The surface this nanobody covers on its target, an ABM domain-containing protein from Actinomycetes, is mostly helical, with strand and loop residues making up the rest. It mixes exposed hydrophobic side chains with charged ones, including arginines and glutamates.

Target sequence: MLLVCGFTVPDAETAEFTAQANRSIELLTAQQGCQRALLGHSADEPTQWVLTVEFASVVAYRRAMSPFDVREHVIPFLSRGEAAAYEVVADATDGHVQQHTSVIATDAATVRPSDASGPATPRP

Starting nanobody sequence: QLQLVESGGGLVQAGGSLRLSCTASGSTFLMGWFRQGPGKEREFVAYIFIDDGGKYYADSVKGRFTISRDNAKNTLYLQMNSLKSEDTAVYYCAATIPDNVAFFVWGKGTRVTVSS

Backbone model:
Amino acid sequence: MLLVCGFTVPDAETAEFTAQANRSIELLTAQQGCQRALLGHSADEPTQWVLTVEFASVVAYRRAMSPFDVREHVIPFLSRGEAAAYEVVADATDGHVQQHTSVIATDAATVRPSDASGPATPRP
Amino acid sequence: QLQLVESGGGLVQAGGSLRLSCTASGSTFLMGWFRQGPGKEREFVAYIFIDDGGKYYADSVKGRFTISRDNAKNTLYLQMNSLKSEDTAVYYCAATIPDNVAFFVWGKGTRVTVSS
Repeated sequence: MLLVCGFTVPDAETAEFTAQANRSIELLTAQQGCQRALLGHSADEPTQWVLTVEFASVVAYRRAMSPFDVREHVIPFLSRGEAAAYEVVADATDGHVQQHTSVIATDAATVRPSDASGPATPRP
Repeated sequence: QLQLVESGGGLVQAGGSLRLSCTASGSTFLMGWFRQGPGKEREFVAYIFIDDGGKYYADSVKGRFTISRDNAKNTLYLQMNSLKSEDTAVYYCAATIPDNVAFFVWGKGTRVTVSS
């Protein structure tokens, strides 16, 4: 599970933003199944920032959002930006690609009605 | 798709009160209110978690605003008391869903104007 959040931060707010970002990263990476977090600053657009957070699973992602201090501090931080979460379907290390079976795309046998597959929704 | 419909905005005198409403069309993990004042960035006001009813407020509104939810109607409320001119903003209902707890869906907003 990959959480990606983009931010537009005025230069005057950089110190306050990075303090809030570092606190959020600290709280998230302390959670079971949070593997890594990266805060990036754009080299080309000084107001643009990106946070990426890797979770071992959808369950780990949801669990990480349950503690009181995460809810209190991290949720308001993420709302300052544009967040999206992705199921990781492939990763690679040293040129070796590993594919993962999608949990949210359970209709692999569904034929597209007019040349499209069914929605990417999990089936229990 | 989750849809959010806000209502209750308007013009009010400083020191007055308003109540905002937001109805959600589906299941939510978090529901809340955010606002954007003239020439300002969107800021957090208050939110509630659906699973435990936990409520969280921005420091600027603590003691003046109360968030609540009617589970039967899937409706979020914001009671705004002791309104100040700096509370003038477009107020947005926002929510996340259980399958993607950090992805915010936003309403169209309702305008609140506080006159001095």

All the structures and binding outcomes described here come from computational prediction, and none is measured. Residues are numbered sequentially along each chain, not by an antibody scheme. Each variant is made from the working design, meaning the best one so far, and is compared with it.

## Variant 1: Y47W

Binder Y47 hydrogen-bonds to the backbone of target R71 and rests against target I75 and P76. If the binder undergoes Y47W, its complex with the target is predicted to form less readily.

The variant has no reliable bound arrangement to inspect. Tryptophan is bulkier and lacks the tyrosine hydroxyl, so it probably cannot make the same bond in the same space. Y47 stays.

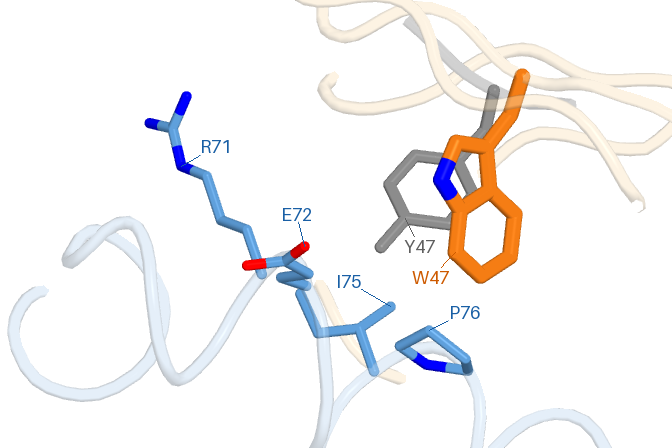
Y47W beside target R71, E72, I75 and P76, with the old side chain in gray, the new one in orange and target residues in blue. Each close-up shows one of several predicted models, with close polar atoms joined by dashes; the discussion ignores those that don't recur across predictions.

## Variant 2: V101I

Binder V101 lies against Y61 and M65 on a target helix. With V101I applied, predicted binding to the target is enhanced.

Isoleucine keeps those neighbors and also reaches target R62, suggesting that its extra carbon fills the site better. Elsewhere, binder Y47 gains a hydrogen bond to the backbone of target E72, while binder F49 and F104 meet target I75 and L78, respectively. Binder E41 leaves target P10, and binder N100 loses its hydrogen bond to target Y61. This variant becomes the working design.

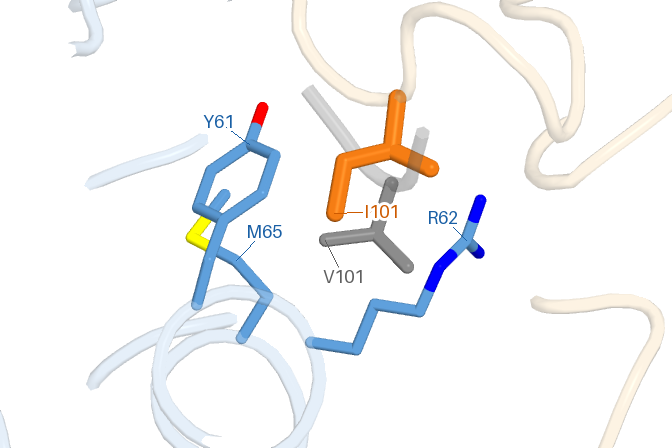
V101I with target Y61, R62 and M65.

## Variant 3: P98R

Binder P98 hydrogen-bonds through its backbone to target R62. Judged against the working design, P98R confers greatly diminished predicted binding.

No dependable complex emerges. A plausible cause is that the substitution brings a long, positively charged side chain close to a target arginine. P98 is retained.

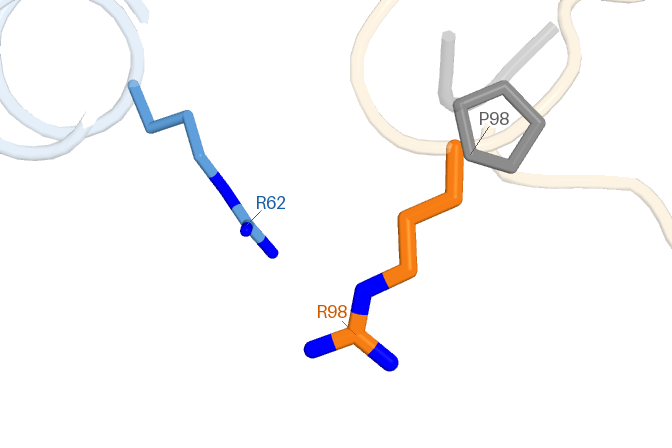
P98R near target R62.

## Variant 4: Y47W with I101 present

In the working design, binder Y47 now bonds to the backbone of target R71 and E72 and still touches target I75 and P76. Incorporating Y47W here is expected to reduce affinity sharply.

Once more, the binder cannot be placed with any certainty. The change at position 101 apparently does nothing to accommodate a larger ring without a hydroxyl, and tyrosine remains.

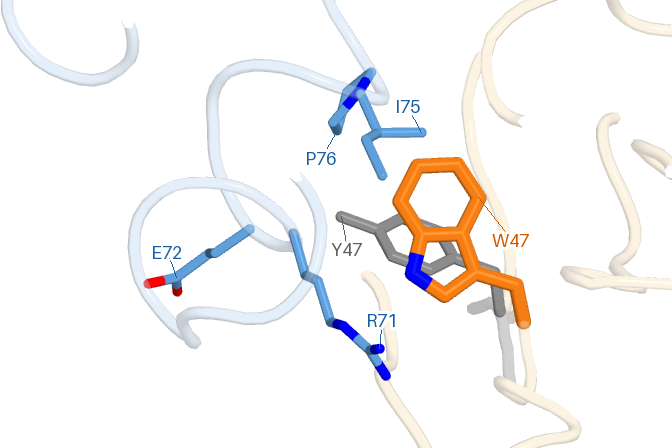
Y47W in the I101 background, with target R71, E72, I75 and P76.

## Variant 5: D52L

Binder D52 forms a salt bridge with target R71. If the binder undergoes D52L, the modelled complex forms far less readily.

The variant's position on the target is uncertain. Leucine is branched like aspartate but uncharged, so the likely cost is the lost pairing with the arginine. The working design keeps D52.

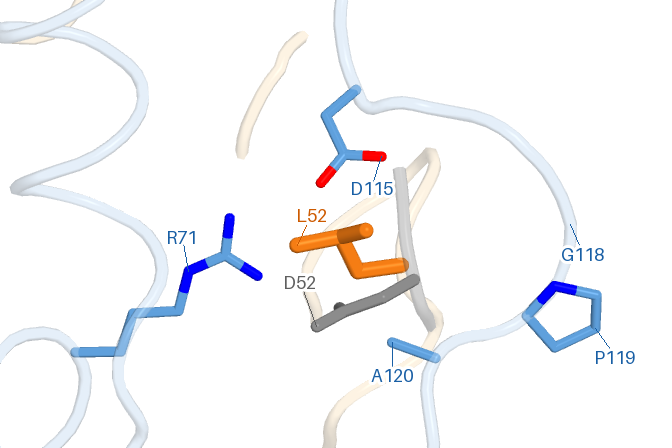
D52L laid onto the earlier design's pose, with target R71, D115, G118, P119 and A120.

## Variant 6: I101P

Binder I101 contacts target Y61, R62 and M65. With I101P applied, computed binding is enhanced.

Proline touches the same residues. Binder F29 gains contact with target M65 and R71, and the backbone hydrogen bond to target R62 passes from binder P98 to D99. Since proline restricts the backbone while remaining nonpolar, it may hold the loop in a shape that suits this helix. P101 is carried forward.

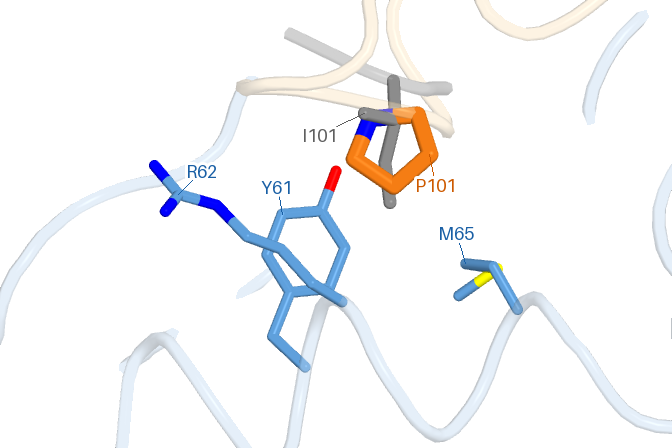
I101P against target Y61, R62 and M65.

## Variant 7: F49R

The ring of binder F49 leans on target R71 and I75. Compared with the working design, F49R confers much weaker predicted binding.

The prediction does not settle on a bound geometry. Arginine removes a flat, nonpolar face and adds positive charge beside target R71, and either change could be responsible. F49 stays.

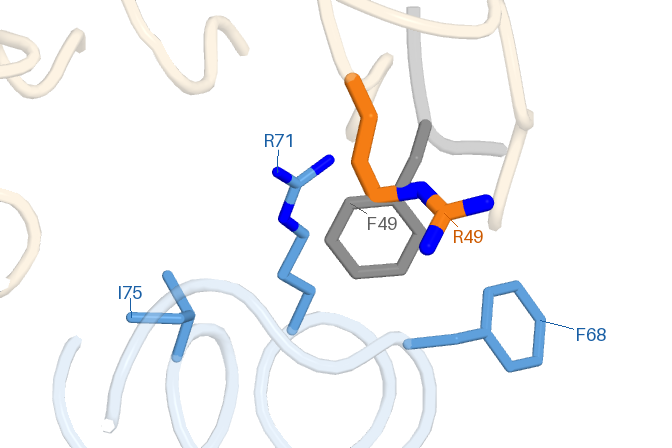
F49R among target F68, R71 and I75.

## Variant 8: A102G

Binder A102 nestles against target L3 and Y61, and its backbone hydrogen-bonds to that tyrosine. Incorporating A102G is expected to leave affinity about the same.

Glycine gives up the packing but preserves the hydrogen bond. Binder F29 also parts from target R71, and binder D99 loses its packing and backbone bond with target R62. These losses have little apparent cost, which suggests that the alanine methyl group is dispensable. With no clear gain, the working design keeps A102.

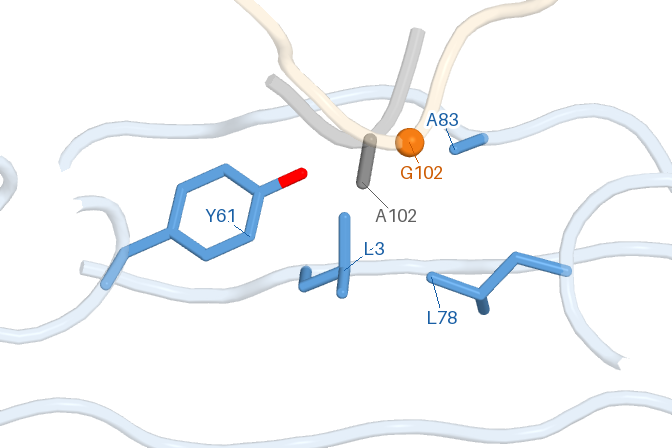
A102G with target L3, Y61, L78 and A83.

## Variant 9: P98Q

At this stage, binder P98 only grazes target R62. If the binder undergoes P98Q, the complex is predicted to form about as readily.

Glutamine makes similarly marginal contact. Proline itself thus seems unnecessary here, and charge becomes a likelier explanation for the P98R result, although that variant has a different residue at position 101. The working design is unchanged.

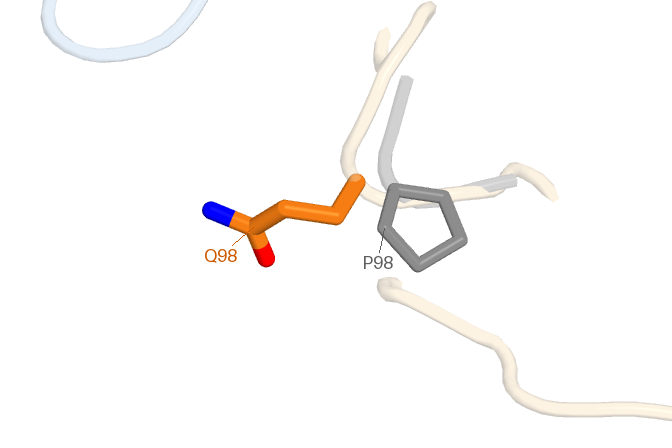
P98Q, with no target residue close enough to be drawn.

## Variant 10: Y56A

Binder Y56 spreads across target F68, R71 and E72. With Y56A applied, modelled binding is greatly reduced.

Alanine makes no consistent contact with the target. Binder F44 also separates from target P76, and binder Y47 from target I75, so the large ring probably helps seat this whole face of the nanobody. Y56 is retained.

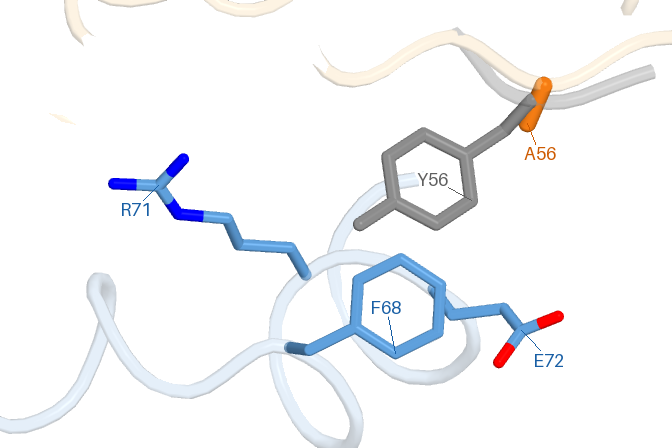
Y56A opposite target F68, R71 and E72.

## Variant 11: A102P

Binder A102 still touches target L3 and Y61, with a backbone hydrogen bond to the latter. Judged against the working design, A102P confers severely diminished predicted binding.

There is no trustworthy structure for this complex, but glycine offers a useful comparison. Alanine and glycine both have a backbone NH and allow conformations that proline does not. Proline may therefore break the hydrogen bond or distort the loop, even though it suits the position next door. A102 stays.

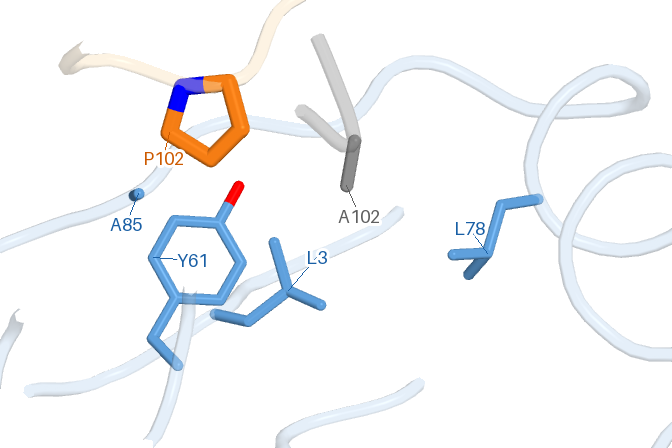
A102P laid onto the earlier design's pose, with target L3, Y61, L78 and A85.

## Variant 12: L30I

Binder L30 sits against target I75. Incorporating L30I is predicted to reduce affinity.

Isoleucine maintains that contact, but binder Y47 loses its hydrogen bond to the backbone of target E72. Moving the side chain's branch closer to the backbone may shift the surrounding packing enough to disturb that bond. Leucine is kept.

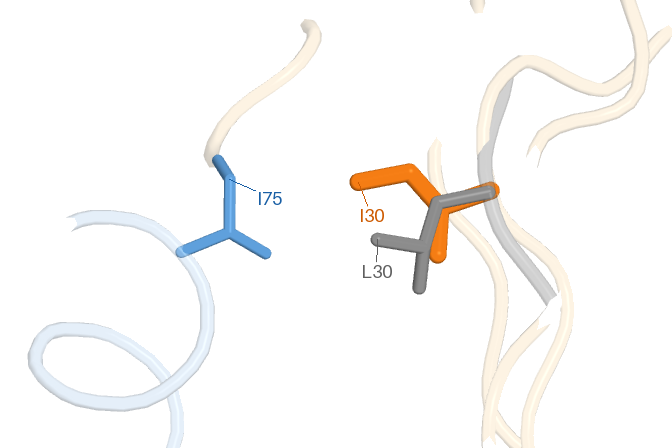
L30I next to target I75.

## Variant 13: F103V

Despite its size, binder F103 only brushes target Y61 and A83. If the binder undergoes F103V, the complex is expected to form far more readily.

Valine settles against A83 and A84 on a target strand. Binder A102 gains contact with target M65, while binder F29 loses contact with target R71. A compact side chain probably fits these small alanines better than the ring does, letting the loop sit more snugly. This variant becomes the working design.

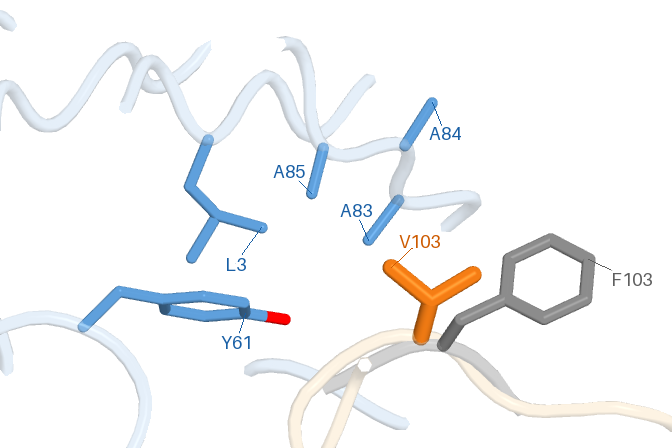
F103V with target L3, Y61, A83, A84 and A85.

## Variant 14: F104H

Binder F104 rests on target S79. With F104H applied, computed binding is strongly reduced.

Histidine still meets target S79, and binder F49 picks up target I75, but binder Y47 loses its hydrogen bonds to the backbone of target R71 and E72. The smaller, more polar ring may alter how the binder sits, though the local contact alone does not explain the result. F104 remains.

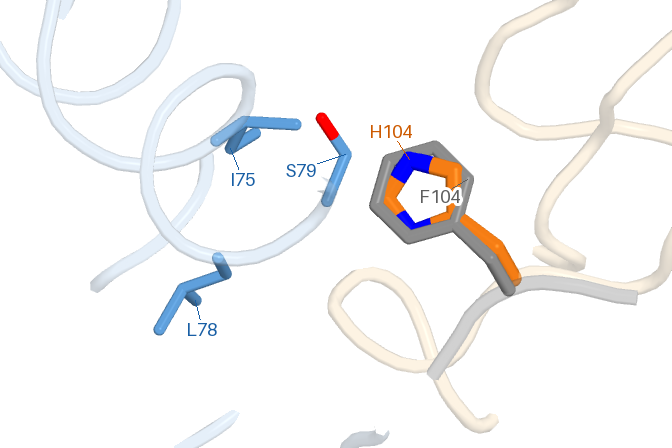
F104H alongside target I75, L78 and S79.

## Variant 15: F49L

Binder F49 now lies mainly against target R71. Relative to the working design, F49L confers much poorer predicted binding.

Leucine also touches that arginine, and binder F104 gains contact with target I75. However, binder F44 comes away from target P76, and binder Y56 from target R71. Together with F49R, this suggests that the position needs a flat aromatic ring, and that hydrophobicity alone is insufficient. F49 is kept.

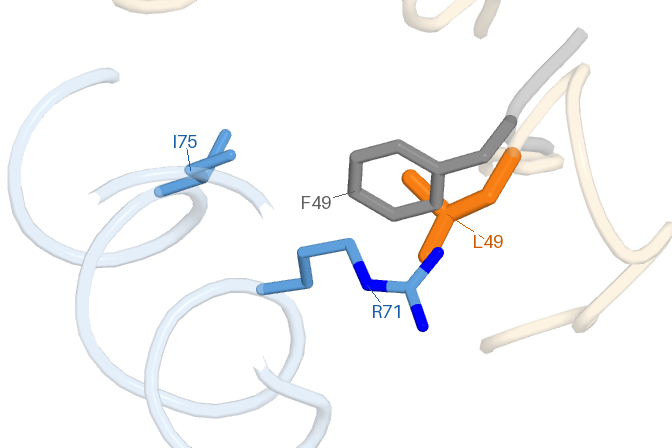
F49L beside target R71 and I75.

## Variant 16: Y47H

Binder Y47 continues to bond to the backbone of target R71 and E72 while covering target I75 and P76. Incorporating Y47H is expected to reduce affinity.

Histidine preserves the packing but not the hydrogen bonds. Binder F29 and F49 gain contact with target R71 and I75, respectively, while binder L30 loses target I75. With histidine shorter and tryptophan bulkier, tyrosine seems best shaped to place a donor at the target backbone. Y47 stays.

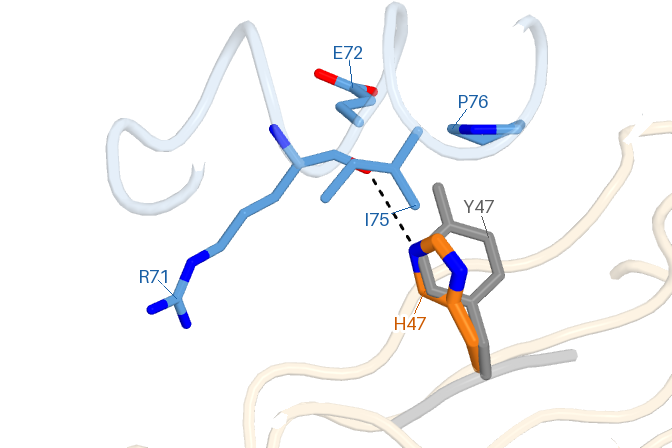
Y47H with target R71, E72, I75 and P76.

## The resulting design and what the target favors

The best design overall is variant 13, which differs from the start by V101P and F103V. Its predicted binding is far better than that of the starting nanobody, and its interface is modelled with confidence.

Final nanobody sequence: QLQLVESGGGLVQAGGSLRLSCTASGSTFLMGWFRQGPGKEREFVAYIFIDDGGKYYADSVKGRFTISRDNAKNTLYLQMNSLKSEDTAVYYCAATIPDNPAVFVWGKGTRVTVSS

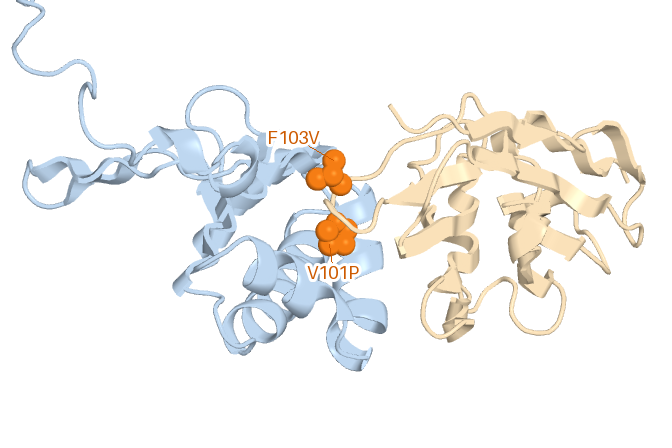
The whole final complex, with the target in pale blue, the binder in pale orange and the side chains that differ from the start as orange spheres.

Along the target's helical surface from R71 to S79, the predictions favor aromatic binder residues supported by negative charge. Binder Y47 supplies a hydroxyl to the target backbone, binder F49 and Y56 lay their rings against target R71, and binder D51 and D52 form salt bridges with it. Phenylalanine is preferred to histidine at binder position 104, and leucine to isoleucine at position 30.

Around target Y61, M65 and the nearby strand, the predictions favor compact, nonpolar binder residues: proline at 101, valine at 103, and between them an alanine or glycine that keeps the backbone hydrogen bond. Binder position 98 accepts proline or glutamine.

They disfavor arginine facing target R62 or R71, loss of the charge at binder position 52, proline at 102, a bulky ring at 103, tryptophan or histidine at 47, and removal of the rings at 49 and 56.